The target is polyamine aminopropyltransferase from Bacillota, an enzyme that helps build polyamines; the chain used here may be one domain of it. Structures and binding effects alike come from a prediction model, and nothing here has been measured in a laboratory.

Target sequence: MELWYTEQHTDNVRFSIKVDKPLYTGQSEFQRIDVFKSKEFGTFFTLDGLMMVTEKDEFIYHDMIVHIPMATNPKIKNVLVIGAGDGGTVRELTRYATIESIDMVEIDKMVVDVCREYLPQTACKLDDPRVKLYFEDGLKFVRTKENTYDLIIVDSTDPFGPGEGLFTKEFYGNCSL

Starting binder, 75 residues: SEEERRELAEALARARAEARRISERGGYRAGVSIERDESGNLILVLSAEPDNPADPDAPAFRKIRAGPEIIIVAR

A model of the two together, with the target as the first chain:
């Protein structure tokens, strides 16, 4: 028997990966989380059936969202990451000795726990002394944090909060850097 | 102001240089655009495209294919 993960891109286009072994399946309060082992992409995980990270190519995304912004301002010291429960964004940030604090806000603690166990490649730096983890709503979190951060990264693992239009206006107002 | 415009141009140049550097590693082209918001923060819009769109591996990068991420950098 063959096992295939399939993600529907459009009504007429789908993408599939042959799976060697399902490693984890769970349902949090927020979403379904699955972890698969594959030969082509290594271990990868999905949220509500949408692929998030693979061992083979996660570096492409995490290089982009960390190193490009870090290049814009050599004085960045205090960083907020919203979402990013797999830990890859934090891993790349910890490479900078000039960063003094990294706060990671992920609403779904199960994502973090699962990635610590099954994807240590991305989750390996979550215990760095500069890193603080918060398990709460990113919009609610940022409302109390005016003028706190030099850099805020919104990772798309939580693509939309409640009230997207209101979130956008309130979020940017509260992120006054 | 002229100082703000110069700072923005320098930030963009550094961002584009870094985008070129990481693109060389991964077989893709990373792009960046930068704007200031009303408070003077930098809003970055990031994208990546595979060098060969017919590459069967291209669809595997869900986060990259989902388009730009919101990144806010202080002045």
């Amino acid at each position: 028997m063959e096992l295939w993960y399939t993600e529907q891109h459009t009504d007429n286009v789908r993408f599939s990966i042959k799976v060697d072994k399902p490693l984890y399946t769970g349902q949090s309060e927020f979403q379904r989380i699955d972890v698969f082992k594959s030969k082509e992409f290594g271990t990868f995980f999905t949220l509500d059936g949408l692929m998030m990270v693979t061992e083979k190519d996660e570096f492409i995304y995490h290089d982009m969202i960390v190193h490009i912004p870090m290049a814009t301002n050599p004085k960045i010291k205090n960083v907020l990451v919203i979402g990013a429960g797999d830990g890859g964004t934090v891993r790349e940030l910890t490479r900078y000795a000039t960063i003094e604090s990294i706060d990671m806000v992920e609403i779904d603690k199960m994502v973090v726990d699962v990635c610590r166990e099954y994807l240590p490649q991305t989750a390996c730096k979550l215990d760095d002394p500069r890193v603080k983890l918060y398990f709460e709503d990113g919009l609610k979190f940022v409302r109390t944090k005016e003028n706190t951060y030099d850099l805020i990264i919104v990772d798309s693992t939580d693509p939309f909060g409640p009230g997207e239009g209101l979130f956008t206006k309130e979020f940017y107002g509260n992120c006054s850097l | 102001s002229e100082e703000e415009r110069r700072e923005l141009a320098e930030a963009l140049a550094r961002a584009r240089a870094e985008a070129r550097r990481i693109s060389e590693r991964g077989g893709y082209r990373a792009g960046v655009s930068i704007e200031r918001d009303e408070s003077g923060n930098l809003i970055l819009v990031l994208s990546a495209e595979p060098d060969n769109p017919a590459d069967p591996d291209a669809p595997a990068f869900r986060k990259i294919r989902a388009g730009p991420e919101i990144i806010i950098v202080a002045r």

The starting design lays two helices and a small sheet on the target. In helix 1, the binder's Ala19 and Ile22 meet target Ile68, while Arg25 forms a salt bridge with target Asp63. In strand 2, Leu44 and Leu46 cover the greasy patch around target Ile65, Ile68 and Pro69. In helix 2, Lys63 pairs with target Asp86 and Asp155. Strand 3 runs beside a target strand, with backbone hydrogen bonds from Ile70 to Val154 and from Ile72 to Ile152. Each step below changes the working design, the best binder so far.

### Step 1: position 68

**Problem.** Proline 68 to histidine is a substitution in the loop before strand 3. The proline has no steady contact with the target. Does an aromatic, polar ring help?

**Solution.** There is no clear change in computed binding, and the working design keeps its proline. His68 finds no steady partner either. Nearby, Arg75 gains target Leu177 while Ile72 loses it. A side chain that meets nothing before or after probably has little to offer.

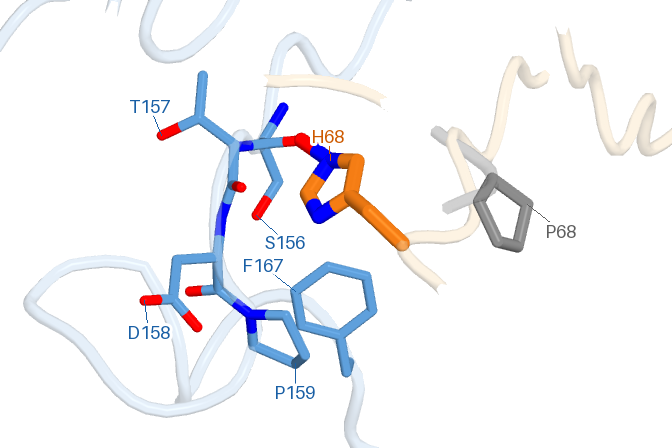
Proline 68 to histidine, old side chain gray and new one orange, near target Ser156, Thr157, Asp158, Pro159 and Phe167 in blue, with the old binder laid onto the new pose. Only one of the repeated predictions is pictured each time, with dashes for its possible hydrogen bonds; only those that persist from model to model count as bonds in the text.

### Step 2: position 34

**Problem.** Isoleucine 34 to asparagine swaps a greasy side chain for a polar one in strand 1. The isoleucine only grazes target Thr72. How much does that matter?

**Solution.** The variant scores level with the working design, which is kept. Asn34 has no steady target contact, and a few contacts of Leu44, Leu46 and Ile72 disappear. The likely reason for so small an effect is that Ile34 has little contact to lose.

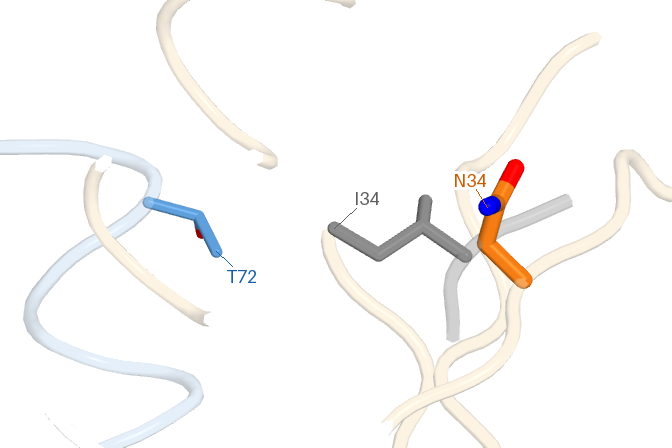
Isoleucine 34 to asparagine, beside target Thr72.

### Step 3: positions 66, 71 and 74

**Problem.** Three substitutions arrive together: alanine 66 to arginine, isoleucine 71 to valine and alanine 74 to proline. Ala66, in helix 2, has no steady target contact. Ile71, in strand 3, touches target Ile65, Pro69 and Ile153. Ala74 shares backbone hydrogen bonds with target Asp150 and also bonds to Asn73. What happens to the set?

**Solution.** It is predicted to destabilize the complex badly, and it is dropped. The model finds no placement reliable enough for new contacts to be read. Proline suits strand-like backbone pairing poorly, which may contribute, but the three effects cannot be separated here.

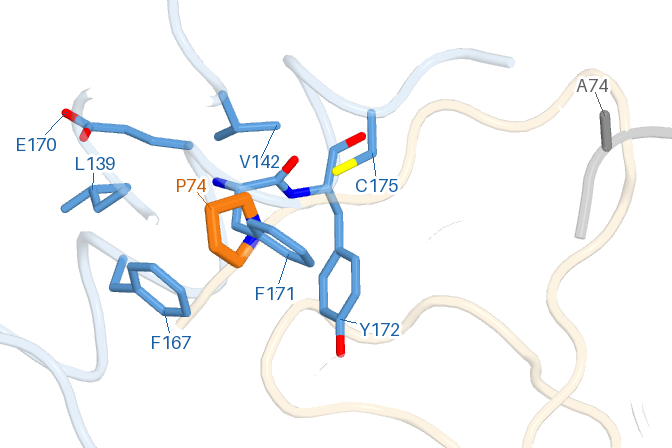
Alanine 74 to proline, with target Leu139, Val142, Phe167, Glu170, Phe171, Tyr172 and Cys175, the variant laid onto the earlier design's pose.

### Step 4: position 62

**Problem.** Arginine 62 to phenylalanine removes a positive charge from helix 2. The arginine forms a salt bridge with target Glu7 and rests against Met51. Can an aromatic ring replace it?

**Solution.** Predicted binding is essentially unchanged, so the arginine stays. Phe62 makes no steady target contact. Ala30 and Ala48 each gain target Met64, while Leu46 loses Ile65 and Val73 loses Ile76. Those gains may offset the lost salt bridge.

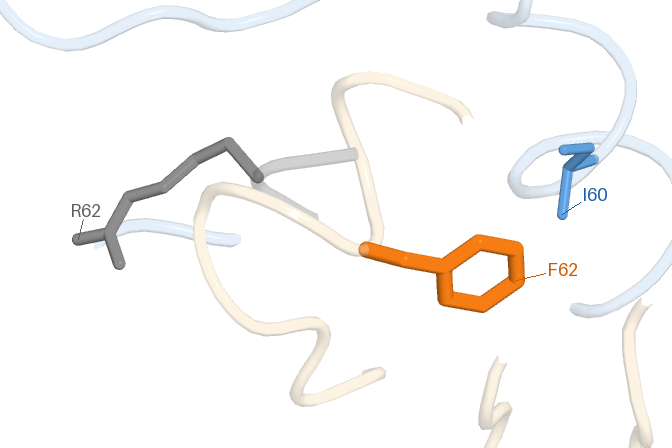
Arginine 62 to phenylalanine, near target Ile60, with the old binder laid onto the new pose.

### Step 5: positions 18, 25 and 73

**Problem.** The next set is glutamate 18 to asparagine, arginine 25 to methionine and valine 73 to glutamine. In helix 1, Glu18 lies against target His67, Ile68 and Ala71, and Arg25 meets Phe59 and pairs with Asp63. Val73 touches Pro69 and Ile76. Can all three change at once?

**Solution.** The triple is a far poorer predicted binder and is not carried forward. Its pose is too uncertain to yield contacts. Losing the charge pair with Asp63 and placing a polar side chain near Pro69 and Ile76 are both plausible costs, though neither is isolated.

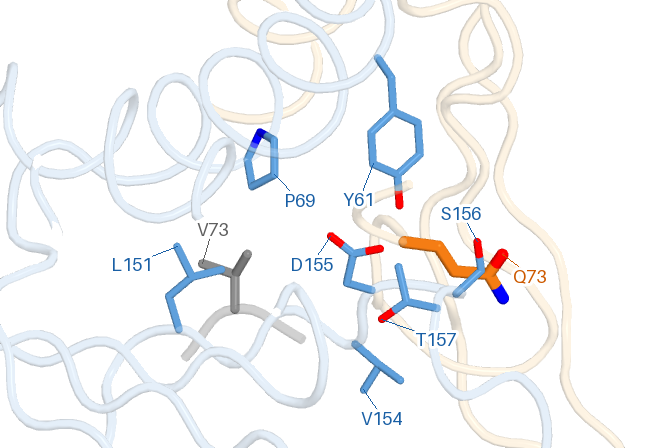
Valine 73 to glutamine, with target Tyr61, Pro69, Leu151, Val154, Asp155, Ser156 and Thr157, the variant laid onto the earlier design's pose.

### Step 6: position 71

**Problem.** Isoleucine 71 to valine, seen in step 3, now stands alone. The isoleucine touches target Ile65, Pro69 and Ile153. What does trimming it do?

**Solution.** Computed binding goes up, and Val71 joins the working design. Valine keeps Pro69 and Ile153 but gives up Ile65; elsewhere, Pro59 gains target Asp57. A slightly smaller greasy side chain may fit better, although the contact list does not show why. The trouble in step 3 therefore more likely involves its other substitutions.

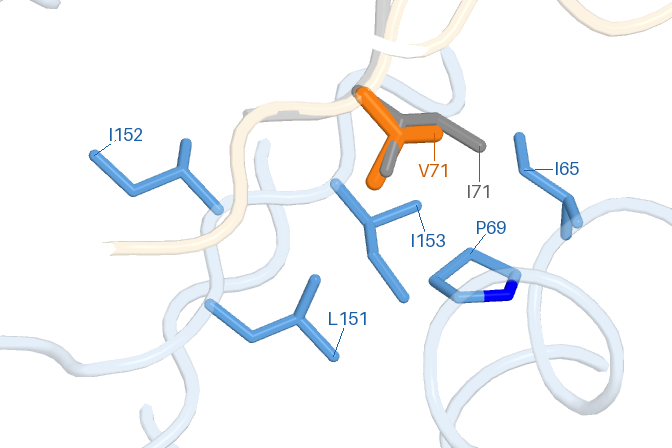
Isoleucine 71 to valine, with target Ile65, Pro69, Leu151, Ile152 and Ile153.

### Step 7: positions 67, 68 and 72

**Problem.** Glycine 67 to threonine, proline 68 to histidine and isoleucine 72 to lysine are made together. Gly67 and Pro68 lack steady target contacts. Ile72 pairs through its backbone with target Ile152 and touches Cys175. Will the strand hold?

**Solution.** The set scores far below the working design, which stands. The binder shifts: His68 now hydrogen-bonds to the backbone of target Ile65, but Lys72 loses the Ile152 pairing and its backbone bonds to Asn73 instead. A charged side chain is probably a poor replacement for isoleucine here, though the set does not prove it.

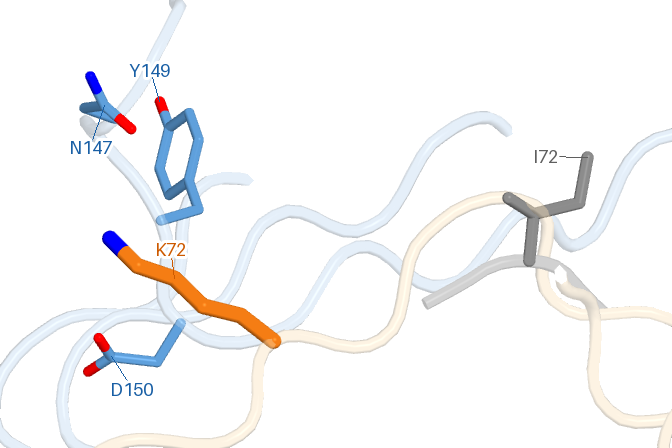
Isoleucine 72 to lysine, with target Asn147, Tyr149 and Asp150, the old binder laid onto the new pose.

### Step 8: position 68 again

**Problem.** Proline 68 to histidine returns by itself, now with Val71 in place. The proline still has no steady target contact. Is the answer the same as in step 1?

**Solution.** No: this time the substitution is predicted to impair binding, and proline remains. His68 just grazes target Ser156 and Phe167, while Ala60 loses a backbone hydrogen bond to target Asp57 and Val73 loses Ile76. The contacts do not say why the two backgrounds differ.

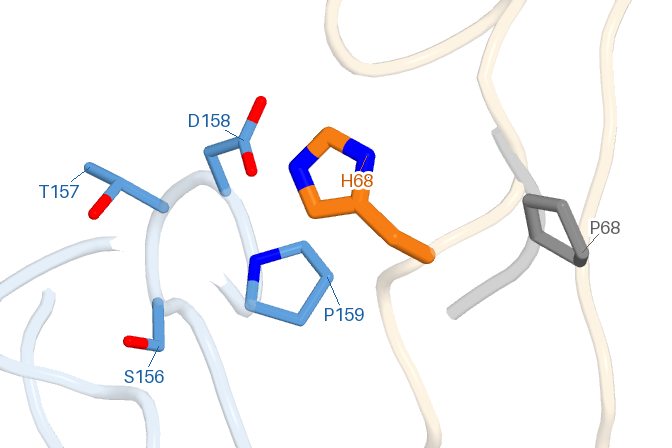
Proline 68 to histidine, with target Ser156, Thr157, Asp158 and Pro159.

### Step 9: position 57

**Problem.** Aspartate 57 to phenylalanine changes the loop before helix 2. The aspartate sits near the like charge of target Glu40, but also forms a salt bridge with target Lys56. Is a neutral ring an improvement?

**Solution.** On its own it makes no clear difference, and the aspartate is retained for now. Phe57 lies against target Phe15. Pro59 gains Phe41, Met51 and Thr54 but loses Ile60, and Ala60 loses Phe15 and Phe41. The new aromatic contact may simply balance what is given up.

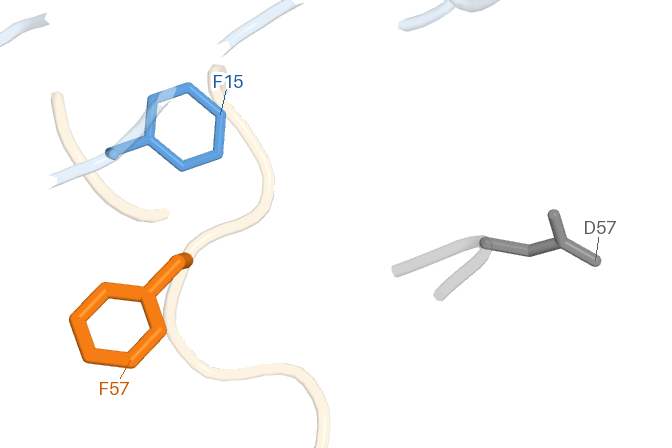
Aspartate 57 to phenylalanine, near target Phe15, with the old binder laid onto the new pose.

### Step 10: position 42

**Problem.** Leucine 42 to tyrosine enlarges a strand 2 side chain that only brushes target Thr72. Does the larger ring find more to hold?

**Solution.** Predicted affinity stays about where it was, and leucine is kept. Tyr42 also merely brushes Thr72, though Ser39 gains a hydrogen bond to target Ser176. With so little contact either way, a small effect is unsurprising.

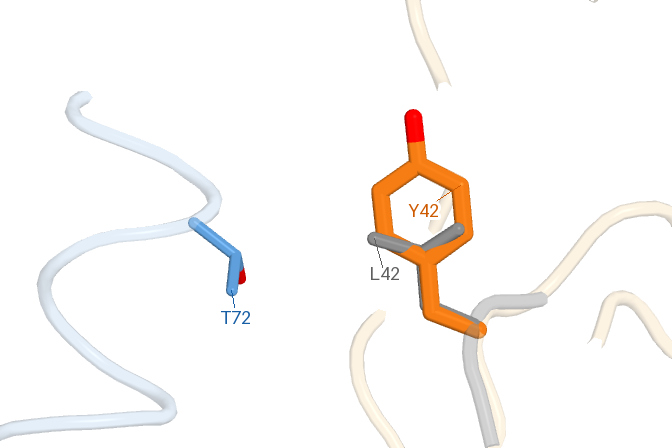
Leucine 42 to tyrosine, beside target Thr72.

### Step 11: positions 44, 62 and 71

**Problem.** Now leucine 44 to tyrosine, arginine 62 to glutamine and valine 71 to alanine are combined. Leu44 covers target Ile68 and Pro69, Arg62 contacts Met51 and Met52, and Val71 touches Pro69 and Ile153. Can this greasy patch absorb the changes?

**Solution.** The triple is predicted to destabilize the complex strongly, so none of it is adopted. No trustworthy pose emerges. Reduced greasy contact at 71 and a polar hydroxyl at 44 are possible causes; the set cannot rank them.

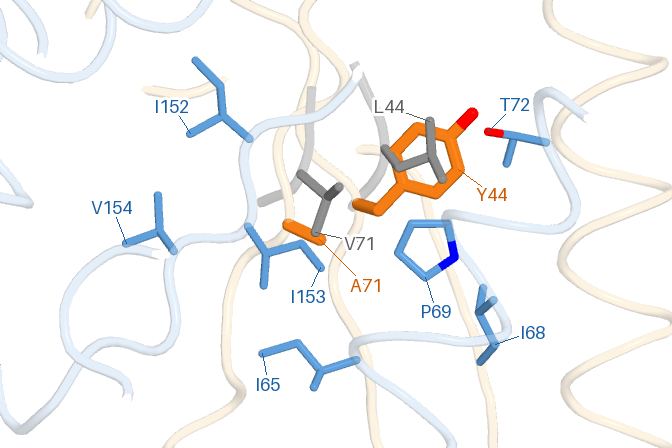
Valine 71 to alanine and leucine 44 to tyrosine, with target Ile65, Ile68, Pro69, Thr72, Ile152, Ile153 and Val154.

### Step 12: position 58

**Problem.** Alanine 58 to leucine adds bulk in the loop leading into helix 2. The alanine makes only slight contact with target Phe41. Is there room for more?

**Solution.** Computed binding goes down sharply, and alanine stays. The model no longer places the binder with confidence, so leucine's contacts are unknown. Crowding is a reasonable guess, since size is the main thing that changes.

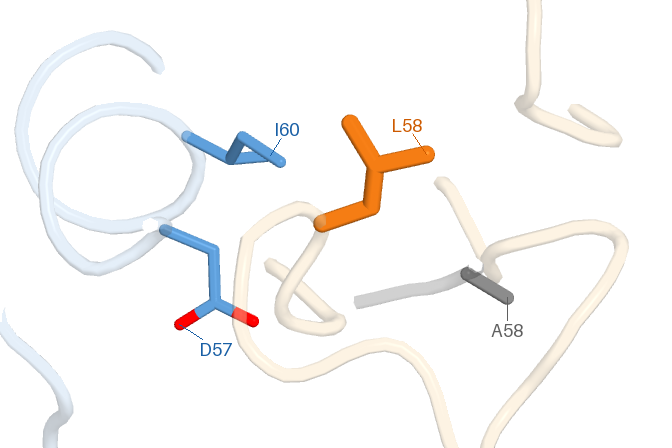
Alanine 58 to leucine, with target Asp57 and Ile60, the variant laid onto the earlier design's pose.

### Step 13: position 70

**Problem.** Isoleucine 70 to lysine puts a charge in strand 3, where the isoleucine rests on target Tyr172. What does losing that contact cost?

**Solution.** Very little, by prediction: the two designs are nearly level, and the working design is unchanged. Lys70 leaves Tyr172 and only skims target Val154. Lysine's long, flexible chain may let its charge stay in water.

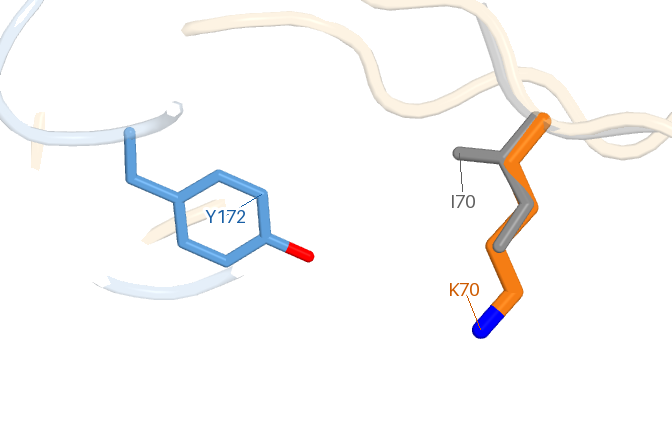
Isoleucine 70 to lysine, near target Tyr172.

### Step 14: position 74

**Problem.** Alanine 74 to leucine enlarges a side chain near the binder's end. The alanine pairs through its backbone with target Asp150 and touches it. Does extra greasy surface pay?

**Solution.** The leucine variant is a poorer predicted binder and is set aside. Leu74 keeps the backbone pairing and adds target Ile152, but Pro59 loses Asp57 and Ile60, and Ala60 loses its backbone bond to Asp57. The added bulk may cost more than its one new contact returns.

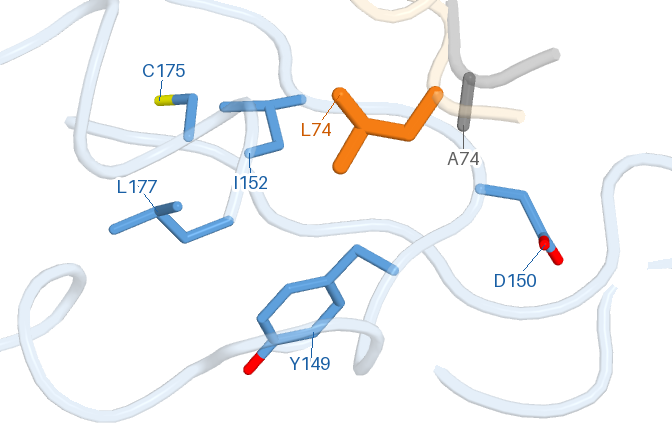
Alanine 74 to leucine, with target Tyr149, Asp150, Ile152, Cys175 and Leu177.

### Step 15: positions 14, 28 and 65

**Problem.** Arginine 14 to glutamine, tyrosine 28 to phenylalanine and arginine 65 to glutamate come as a set. Arg14 hydrogen-bonds to the backbone of target Ala71 and Thr72. Tyr28 lies on Ile60. Arg65, in helix 2, forms a salt bridge with Glu7 and a hydrogen bond to His9. Which contacts survive?

**Solution.** The set scores far below the working design and is rejected. Phe28 keeps Ile60 and adds Met64, but Gln14 barely reaches Ala71 and Glu65 holds nothing steadily. Turning position 65 negative near target Glu7 is a likely penalty, though not an isolated one.

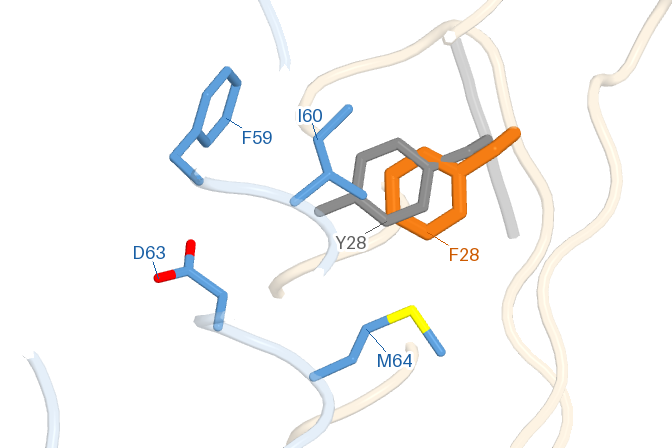
Tyrosine 28 to phenylalanine, with target Phe59, Ile60, Asp63 and Met64.

### Step 16: position 65

**Problem.** Arginine 65 to glycine removes the whole side chain, and with it the contacts to target Glu7 and His9. Can helix 2 do without it?

**Solution.** Predicted binding falls heavily, and the arginine stays. The pose is too unsure to read. The lost contacts may matter, but glycine also tends to loosen a helix, so this result alone does not show that a charge is required.

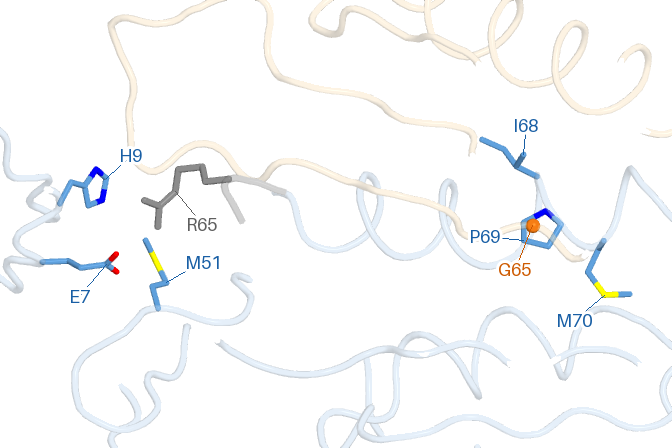
Arginine 65 to glycine, with target Glu7, His9, Met51, Ile68, Pro69 and Met70, the variant laid onto the earlier design's pose.

### Step 17: positions 18, 57 and 65

**Problem.** The last set is glutamate 18 to methionine, aspartate 57 to phenylalanine and arginine 65 to alanine. Glu18 lies against target His67, Ile68 and Ala71; Asp57 sits between Glu40 and Lys56; Arg65 holds Glu7 and His9. What is the net effect?

**Solution.** The triple is predicted to improve binding, and all three substitutions are carried forward. Met18 keeps all three of its neighbors, Phe57 meets target Phe15, and Ala65 touches nothing steadily. The binder shifts, and Ile22, Ala30 and Ala48 gain Met64. Greasy methionine probably suits Ile68 and Ala71 better than a charge does, but the credit belongs to the set.

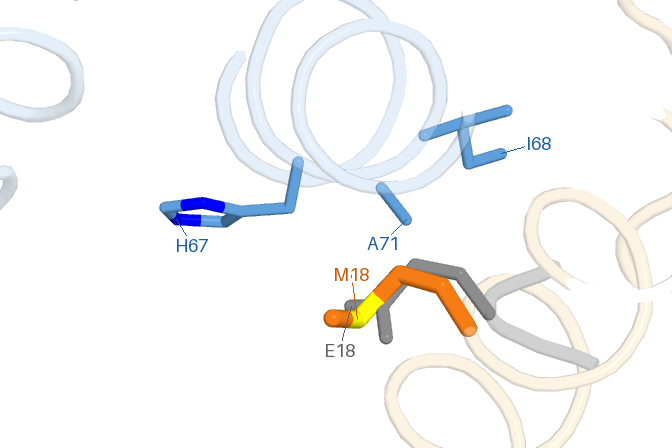
Glutamate 18 to methionine, with target His67, Ile68 and Ala71.

The best design overall is thus the step 17 binder, with Met18, Phe57, Ala65 and Val71. It scores far above the start, with a confidently predicted pose.

Final sequence: SEEERRELAEALARARAMARRISERGGYRAGVSIERDESGNLILVLSAEPDNPADPFAPAFRKIAAGPEIVIVAR

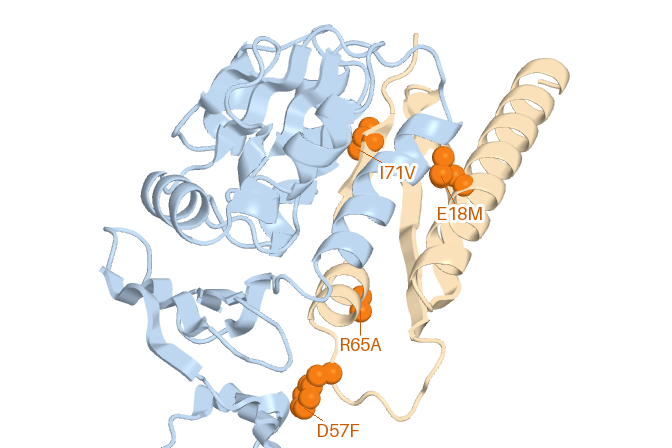
The whole final complex, target pale blue and binder pale orange, with the side chains that differ from the start as orange spheres.

### What this target wants from a binder

The predictions favor a greasy core over target Met64, Ile65, Ile68 and Pro69. In the final model, Ala19, Ile22, Leu44 and Leu46 supply much of it, and methionine at 18 extends it. Arg14 adds hydrogen bonds to the target's backbone at the edge.

Strand 3 needs to pair with the target strand. In the final pose Glu69, Val71 and Val73 pair with Val154, Ile152 and Asp150, one residue along from the starting partners. Valine is favored over isoleucine at 71. Position 74 favors small alanine: leucine is worse, and proline appears only in a failed set. Lysine is tolerated at 70, but at 72 it occurs only in a failed set.

Around helix 2, position 58 should stay small. Position 65 can apparently lose its charge as alanine, at least alongside Met18 and Phe57, while glycine is strongly disfavored and glutamate looks risky. Phenylalanine at 57 is neutral alone and acceptable in the winning set. Lys63 keeps a salt bridge with target Asp155, though no step tests it. Proline is the safer choice at 68, since histidine ranges from neutral to harmful. Positions 34, 42 and 62 each tolerate the single change tried, so they offer freedom more than affinity.